# Replacements in a minibinder against the Pseudoalteromonas lipoprotein of the Sbal_3080 family

Target, an Sbal_3080 family lipoprotein from Pseudoalteromonas: MCIAEHKQVKEGVVTALQEGFAKHNVETKVITANYVMKHQAYQTEFESVDAQGCNAVAFYVANWHWDLALYMSYANIWVKDVEQTNTIAQASYRAGAGLDKFIDAKEKIIELVDAMFIQVEEQKAVTDKTKTAI

Starting binder: GPNWVRITIPIERNGVVRPIRIVLTRRNARRWRRFLLRLARRLSPRDQRRFRDYLRNALRNSRRAGAPTYGQALARRLLEHLLREVRRVIRQQ

This is the structural model for those sequences.
């Protein structure tokens, strides 16, 4: 599995993603990608050489805002099969107005990865594709 | 940077969140501190512990690298004072 690096996002997000996937015994390779905002959604481009050996690519956005302190206000992670254009797993987070705003961002990103593996396990039960990791 | 800051401090009572939005300045900081503590003292012990944990997490994040503005420094001092006083209230129970 590959992770498409988003150079405009805080550096620690890639590290947290790698830890999250490693928790599920999925080895990751970081590849170069170009994130562009179109139609209120990020579009991504990456070089085919960088994607060599990838069967799936994880993409992400994470925003930090300041209110009382710096916090992660939003995160979205989505995984695409390289051979297909469809998103095969997705998880997101938006900070609320309550007491959970200043959670540990790394722990939350790992939690989002865990949630995607629930989706993959459900698809695995249907398709019997135990080798396909998100 | 500016010598004021807009902040939101949530008070949760019995599962209901009241987001208190303030414009913190040097002149009004003591008044806001007293008001927030008055609200916190009326919380149940469970809700006080949850507010303590919120304040501790906010303060941890506030200590990240980078020079704060004057207003952000006011907010950090507010957090420090609130956390200290809420801990004192919890110990007295």
């Amino acid at each position: 599995m590959c992770i498409a690096e988003h150079k405009q996002v805080k550096e620690g997000v890639v590290t947290a993603l790698q830890e999250g996937f490693a928790k599920h015994n999925v080895e990751t390779k970081v590849i170069t990608a170009n994130y562009v905002m179109k139609h209120q959604a990020y579009q991504t481009e990456f070089e085919s050489v960088d994607a060599q050996g990838c069967n799936a690519v994880a993409f992400y956005v994470a925003n930090w805002h300041w209110d009382l302190a710096l916090y992660m206000s939003y995160a979205n992670i989505w995984v695409k099969d390289v051979e297909q254009t469809n998103t095969i797993a997705q998880a997101s987070y938006r900070a609320g107005a309550g007491l959970d705003k200043f959670i540990d961002a790394k722990e939350k990103i790992i939690e989002l990865v865990d949630a995607m593996f629930i989706q993959v396990e459900e698809q695995k039960a249907v398709t019997d594709k135990t080798k396909t990791a998100i | 940077g500016p010598n004021w800051v807009r902040i939101t401090i949530p008070i949760e009572r019995n599962g209901v969140v009241r987001p208190i939005r303030i414009v913190l300045t040097r002149r009004n900081a003591r008044r806001w501190r007293r008001f927030l503590l008055r609200l916190a003292r009326r919380l149940s012990p469970r809700d006080q512990r949850r507010f303590r944990d919120y304040l501790r997490n906010a303060l941890r994040n506030s200590r990240r690298a980078g020079a704060p503005t004057y207003g952000q420094a006011l907010a950090r001092r507010l957090l420090e004072h609130l956390l200290r006083e809420v801990r004192r209230v919890i110990r007295q129970q």

All structures and binding outcomes here are computational predictions, and none has been measured.

## Round 1

With p.Phe51Ile + p.Tyr54His + p.Ser62Asn, all in the binder's second helix, predicted binding is greatly reduced. No reliable complex emerges, so the starting design remains the incumbent, the best so far. In it, Tyr54 lies against target Leu68, Leu99 and Phe102, while Phe51 only grazes target Leu99 and Ser62 target Ala69. A smaller, more polar histidine probably covers that hydrophobic patch poorly, though the other replacements may contribute.

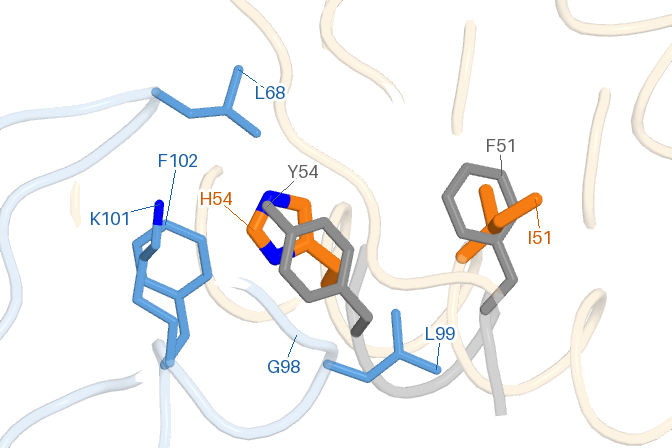
Close-up of p.Tyr54His and p.Phe51Ile overlaid on the earlier pose, with old side chains gray, new ones orange and target residues, including Leu68, Leu99 and Phe102, blue. In every panel, a dashed line is a polar contact in that particular model; the text follows the consensus of the predictions, so the two can differ.

## Round 2

The combination p.Arg6Trp + p.Glu12Asp + p.Arg50Glu sharply reduces predicted binding. The variant cannot be placed with confidence, which leaves only the old contacts as a guide. Binder Arg6, on the first strand, skims target Trp66 and Asp67, while Glu12 and Arg50 both rest against target Leu99. Long charged side chains can bury their methylene groups against a leucine, so shortening both may leave Leu99 exposed.

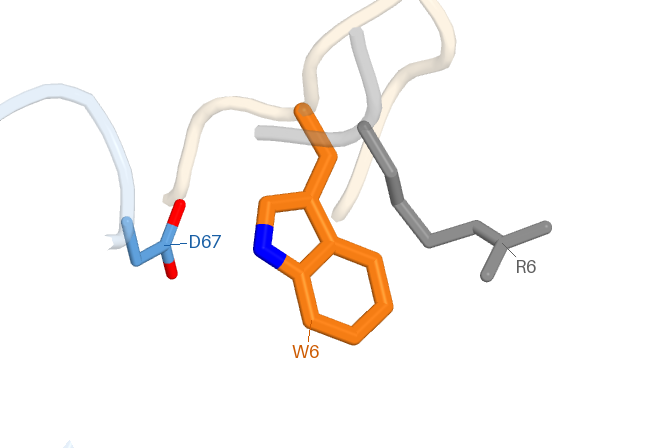
Target Asp67 and p.Arg6Trp, with the variant laid onto the earlier pose.

## Round 3

Predicted binding is reduced by p.Glu12Asp + p.Leu79Met. In the binder's third helix, Met79 meets target Leu68 as leucine did. Asp12, however, no longer holds target Leu99, and binder Val17 loses target Gly98. Binder Arg60 gains a hydrogen bond to the backbone of target Ile103 and a contact with Asp104, evidently without making up the difference. The shorter reach of aspartate is a plausible cause, though it is not isolated here.

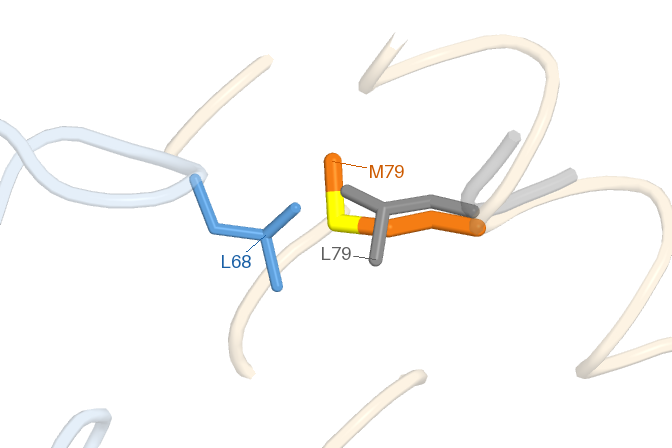
Close-up of p.Leu79Met beside target Leu68.

## Round 4

For p.Ile7Asn + p.Tyr54Phe + p.Asn57Trp, predicted binding is greatly reduced, and no dependable pose is found. Binder Ile7 normally sits against target Trp66 and Leu68, where a polar amide would be a poor substitute. Phenylalanine keeps the ring at binder position 54 but drops its hydroxyl, and tryptophan adds considerable bulk where Asn57 only brushed target Phe102. Any of these could contribute.

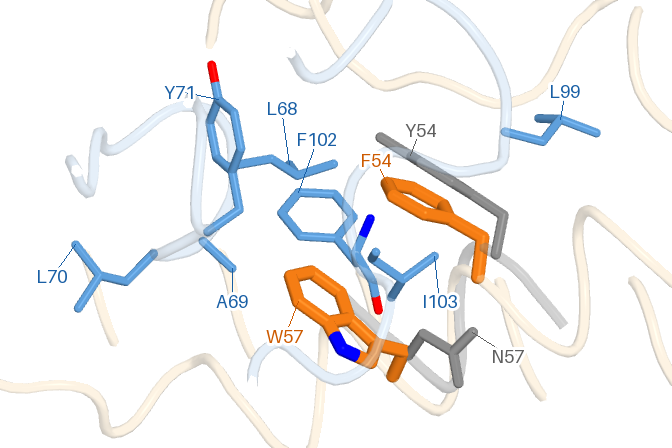
Overlay of p.Tyr54Phe and p.Asn57Trp on the earlier pose, near target Leu68, Leu99 and Phe102.

## Round 5

The single replacement p.Asn61Leu improves predicted binding, and this variant becomes the incumbent. Asn61, in the binder's second helix, hydrogen-bonded to the backbone of target Leu70 and touched Phe102. Leucine gives up the hydrogen bond and keeps the contact with the ring. The likely lesson is that a well-fitting nonpolar side chain is worth more here than a polar bond whose partners must first shed water.

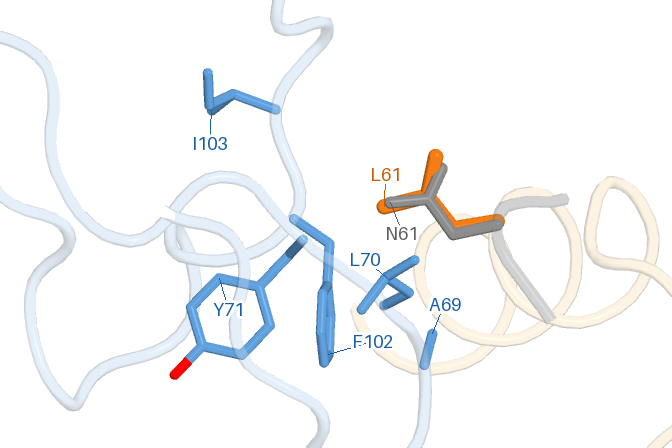
Close-up of p.Asn61Leu among target Leu70, Tyr71 and Phe102.

## Round 6

After p.Arg6Asp, predicted binding is essentially unchanged, and the incumbent keeps its arginine. Either side chain makes only glancing contact with target Trp66 and Asp67. Side chains alternate between the faces of a strand, so binder position 6 probably points away from the face on which Val5 and Ile7 meet the target. That would explain why even a charge reversal is tolerated.

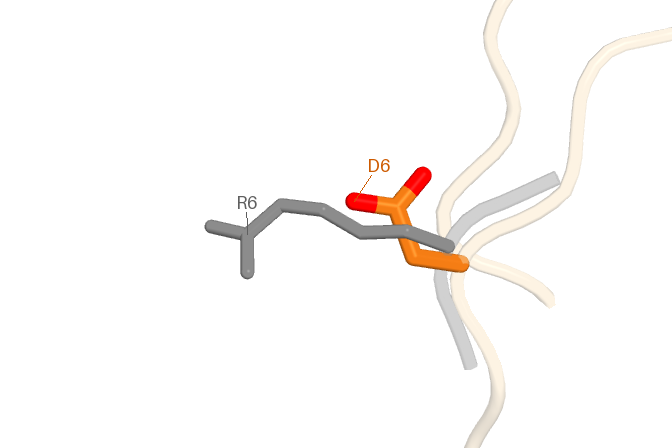
Close-up of p.Arg6Asp, with no target residue near enough to be drawn.

## Round 7

A large reduction in predicted binding follows p.Ile7Lys + p.Ala58Asn + p.Ala75Trp. No trustworthy complex is available to inspect. Lysine brings a charge to where binder Ile7 met target Trp66 and Leu68, and asparagine puts a larger, polar group where Ala58 met target Phe102. Binder Ala75 lies at the fringe of Trp66 and Leu68 and may lack room for an indole. The effects cannot be separated.

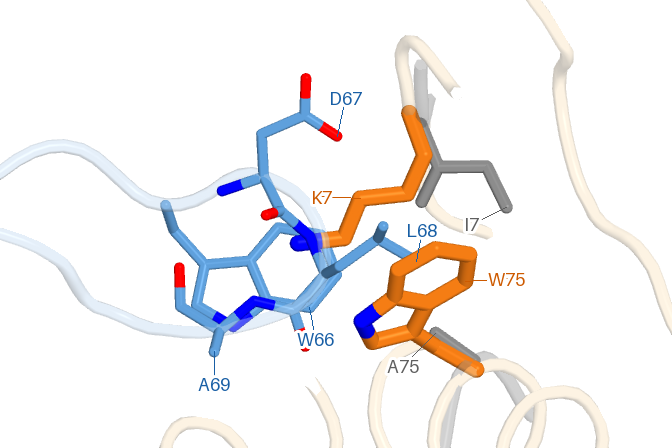
Target Trp66 and Leu68 with p.Ile7Lys and p.Ala75Trp superposed on the earlier pose.

## Round 8

Predicted binding improves with p.Val5Ala + p.Ile9Val, and both are carried forward. Each trims a side chain on the binder's first strand. Ala5 still contacts target Trp66, whereas Val9 now only brushes target Leu68. Elsewhere, binder Leu61 picks up target Tyr71. A slimmer strand may let the binder settle a little differently, although neither replacement can be credited alone.

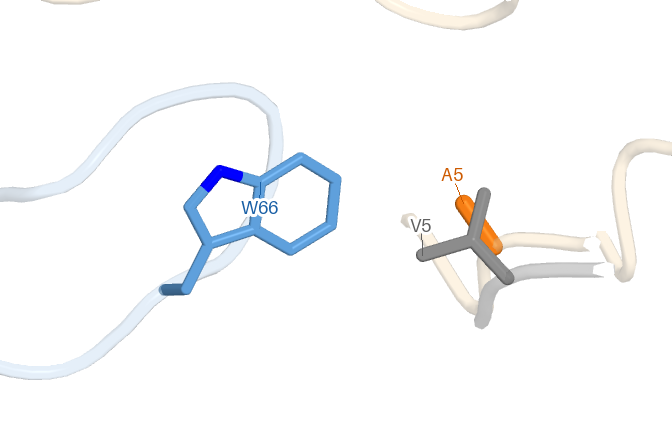
Close-up of p.Val5Ala next to target Trp66.

## Round 9

Introducing p.Tyr54Lys + p.Arg64Gln greatly reduces predicted binding, leaving no credible pose. In the incumbent, binder Tyr54 spans target Leu68, Leu99 and Phe102, and Arg64, farther along the same helix, forms a salt bridge with target Asp104. Lysine trades a broad ring for a thin, charged chain, and neutral glutamine cannot form an ion pair. Both losses may matter.

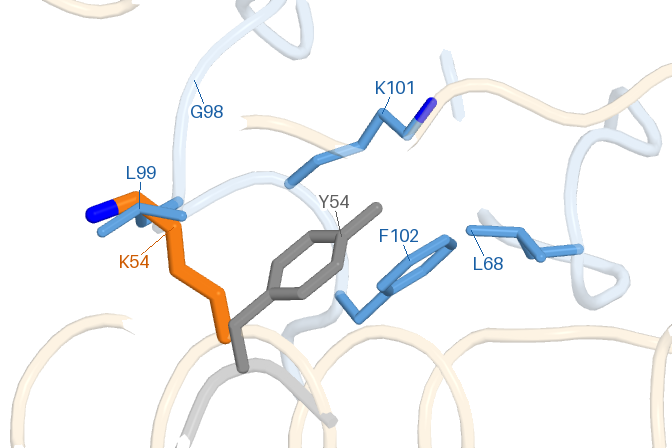
Overlay of p.Tyr54Lys on the earlier pose, with target Leu68, Leu99 and Phe102.

## Round 10

On its own, p.Leu61Val reduces predicted binding steeply. Binder Leu61 reached both target Tyr71 and Phe102, but valine contacts Ala69 instead, and binder Asn57 also loses Phe102. Being hydrophobic is therefore not enough at this position. Valine is shorter and branches next to the backbone, so it probably cannot reach the aromatic rings, and it is also less comfortable in a helix.

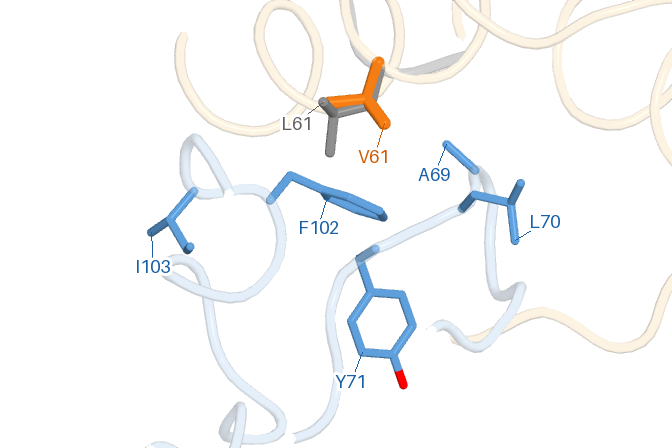
Close-up of p.Leu61Val with target Ala69, Tyr71 and Phe102.

## Round 11

The pair p.Ala5Leu + p.Leu61Tyr leaves predicted binding greatly reduced. Binder Leu5 still meets target Trp66. Tyr61 keeps target Phe102, adds Ile103 and hydrogen-bonds to the backbone of Ile103 and Asp104, but it loses Tyr71. The salt bridge from binder Arg64 to target Asp104 disappears, as does the contact of binder Ala75 with Trp66. Extra bulk at either position may disturb the surrounding fit by more than the new bonds repay.

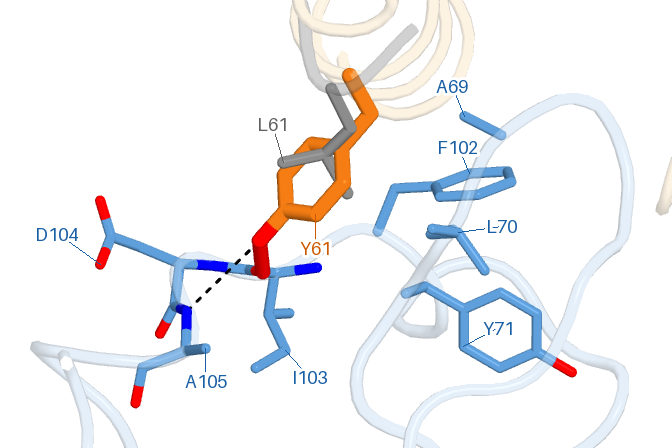
Close-up of p.Leu61Tyr near target Tyr71, Phe102, Ile103 and Asp104.

## Round 12

With p.Pro10Leu + p.Glu12Pro + p.Phe51Leu, predicted binding is again much reduced, and the binder adopts a different pose. Binder Pro10 and Glu12 had covered the target loop at Gly98 and Leu99. Now Leu10 lies among target Ile88, Ala89, Met116 and Phe117, with a main-chain hydrogen bond to the last. Binder Pro12 grazes target His24 and Val26, and Leu51 grazes Ile118. Proline at 12 may distort the strand, but contacts in a new pose say little about why the old one is abandoned.

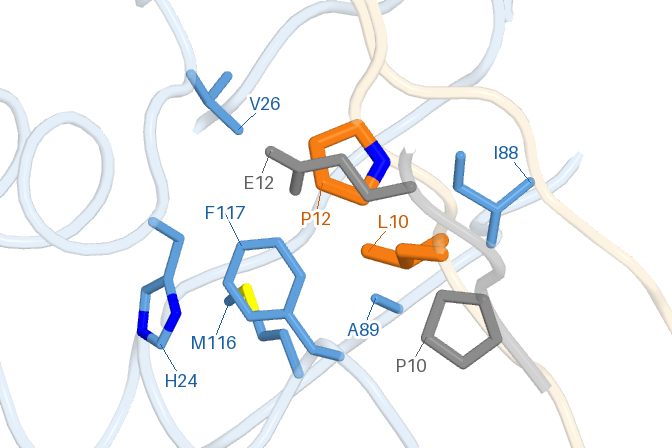
Close-up of p.Pro10Leu and p.Glu12Pro with the old binder laid onto the new pose, showing target His24, Val26, Ile88 and Phe117.

## Round 13

Predicted binding stays about the same with p.Ile7Val, so the incumbent stands. Valine at binder position 7 contacts target Trp66 and Leu68 just as isoleucine does. Both are nonpolar, beta-branched residues well suited to a strand, and the extra carbon of isoleucine appears dispensable.

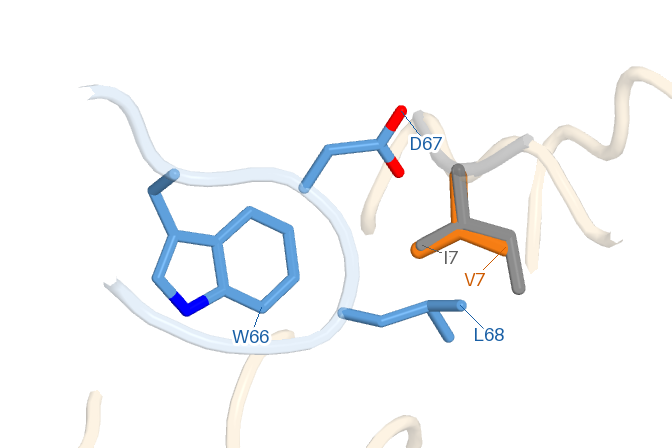
Close-up of p.Ile7Val beside target Trp66 and Leu68.

## Round 14

Together, p.Arg6Leu + p.Ile7Arg + p.Tyr54Gly cause a large reduction in predicted binding, with no convincing placement of the binder. Position 6 tolerated aspartate, so suspicion falls mainly on the other two. Arginine puts a charge against target Trp66 and Leu68. Glycine removes the ring that covered target Leu68, Leu99 and Phe102, and may weaken the binder's helix as well.

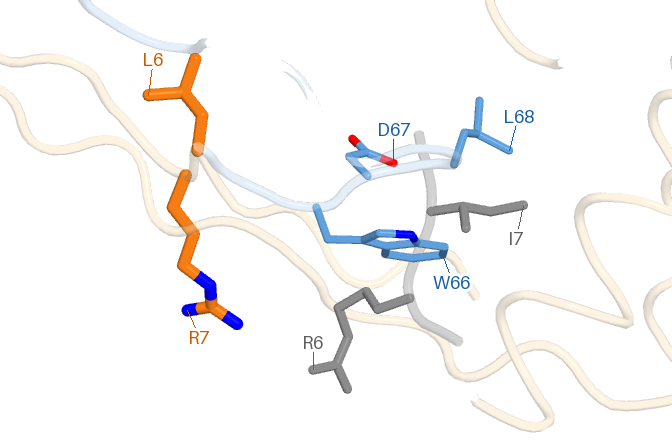
Target Trp66, Asp67 and Leu68 with p.Arg6Leu and p.Ile7Arg laid onto the earlier pose.

## Round 15

The replacements p.Pro10Phe + p.Glu12Val reduce predicted binding severely and yield no reliable complex. In the incumbent, binder Pro10 nestles against target Gly98 and Leu99, with Glu12 also on Leu99. A phenyl ring may be too large beside this loop, and valine may be too short to stand in for glutamate.

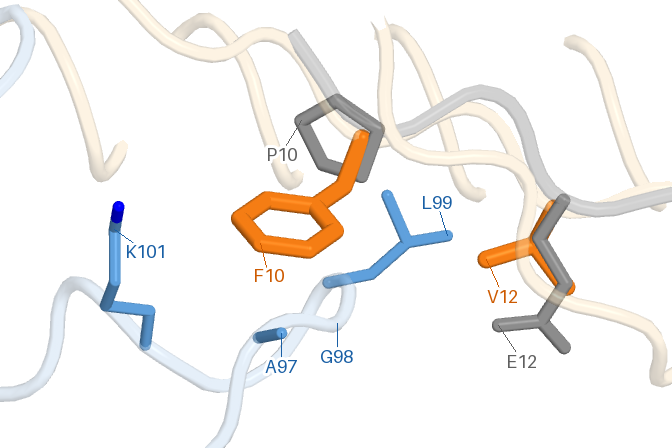
Overlay of p.Pro10Phe and p.Glu12Val on the earlier pose, by target Gly98 and Leu99.

## Round 16

Under p.Asn57Arg, predicted binding is reduced. The arginine, in the binder's second helix, keeps asparagine's contact with target Phe102 and adds a hydrogen bond to the backbone of Leu99. However, binder Leu61 loses target Tyr71, and Arg64 loses its salt bridge with target Asp104. Accommodating the longer side chain probably shifts the helix at the expense of more useful contacts.

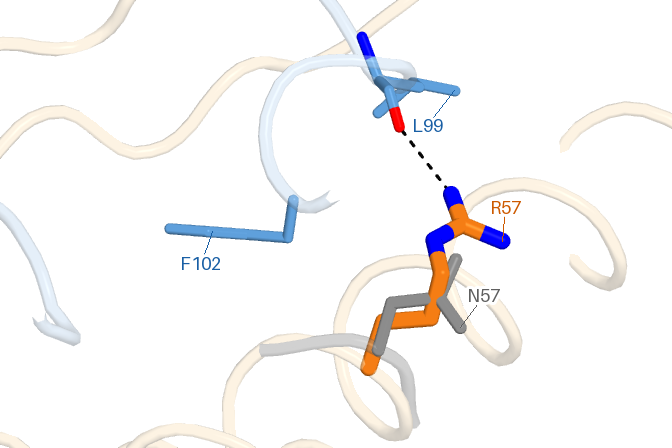
Close-up of p.Asn57Arg with target Leu99 and Phe102.

## Round 17

The set p.Ile7Val + p.Pro10Leu + p.Pro45Arg improves predicted binding, and all of it passes into the new incumbent. Binder Val7 keeps target Trp66 and Leu68, Leu10 keeps Gly98 but not Leu99, and Val9 closes onto Leu68. Binder Val17 moves from Gly98 to Leu99, which Arg50 releases. Position 45 has no lasting target contact before or after.

Since p.Ile7Val alone was neutral, the gain probably involves the removal of one or both prolines, which may ease the binder's first strand or second helix. The contacts do not settle this. Leu10, also present in round 12, is clearly compatible with the original site.

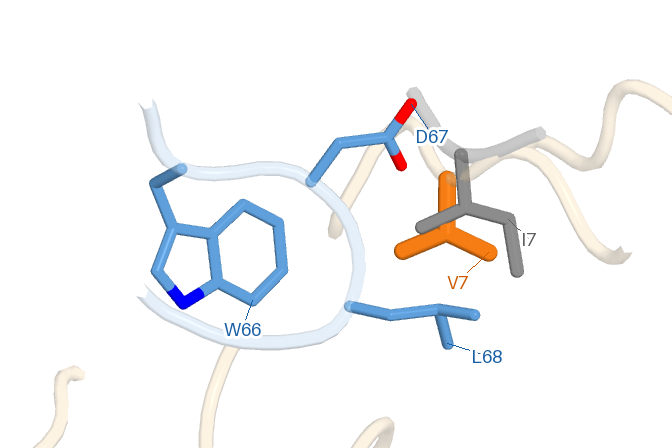
Close-up of p.Ile7Val against target Trp66, Asp67 and Leu68.

## Round 18

Predicted binding is reduced with p.Leu10Ile + p.Leu61Met + p.Arg64Lys. Binder Ile10 touches target Gly98 and Leu99, Met61 retains Tyr71 and Phe102, and Lys64 preserves the salt bridge to Asp104. Binder Val9 loses target Leu68, while Val17 shifts from Leu99 back to Gly98 and Arg50 regains Leu99. This reverses the rearrangement of round 17, which may matter, but the contacts single out none of these conservative replacements.

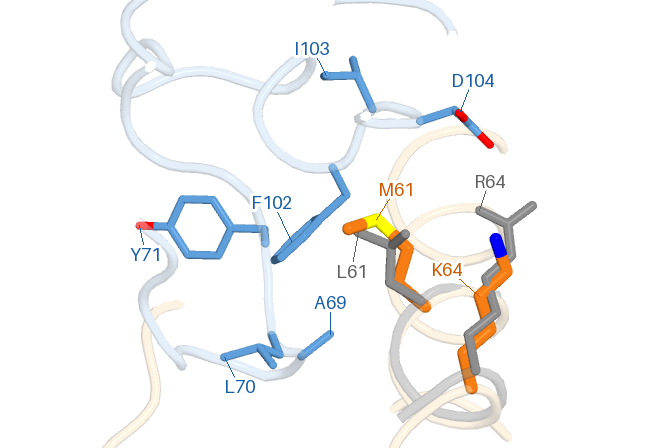
Close-up of p.Leu61Met and p.Arg64Lys with target Tyr71, Phe102 and Asp104.

## The final design

The best design is the incumbent from round 17, carrying p.Val5Ala + p.Ile7Val + p.Ile9Val + p.Pro10Leu + p.Pro45Arg + p.Asn61Leu. Its predicted binding is greatly improved over the start, and its interface is modelled with confidence.

Final binder: GPNWARVTVLIERNGVVRPIRIVLTRRNARRWRRFLLRLARRLSRRDQRRFRDYLRNALRLSRRAGAPTYGQALARRLLEHLLREVRRVIRQQ

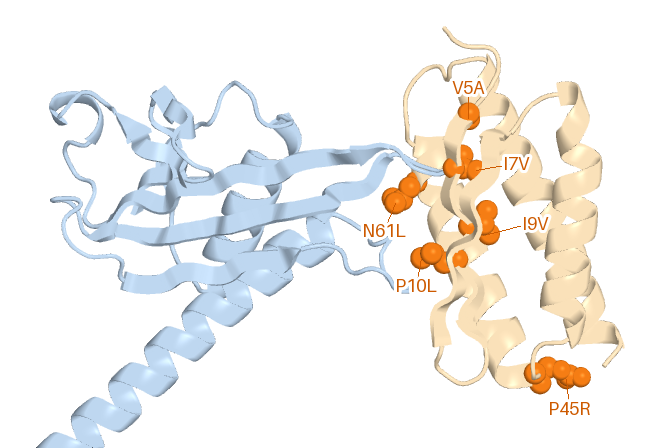
The whole final complex, with the target pale blue, the binder pale orange and side chains that differ from the start as orange spheres.

## What this target wants from a binder

The predictions favor a closely fitted, mostly nonpolar surface over target Trp66, Leu68, Tyr71, Leu99 and Phe102. On the binder's first strand, that means compact side chains: alanine at 5, valine or isoleucine at 7, and valine at 9. Thr8 hydrogen-bonds to target Asp67, including through the main chain, while binder Leu10, Glu12 and Val17 cover the loop at Gly98 and Leu99. From the third helix, Gln72 and Ala75 meet target Trp66, and Leu79 meets Leu68.

On the second helix, the clearest predicted preference is for leucine at 61, against target Tyr71 and Phe102. The best design also keeps Tyr54 across the hydrophobic patch, small Asn57 and Ala58 beside Phe102, and Arg64 paired with target Asp104.

The predictions argue against valine at binder position 61 and arginine at 57. They also disfavor polar or charged residues at 7, replacing Tyr54 and shortening Glu12, though these were only tried alongside other replacements. New hydrogen bonds to the target's backbone do not appear to repay the loss of the surrounding fit.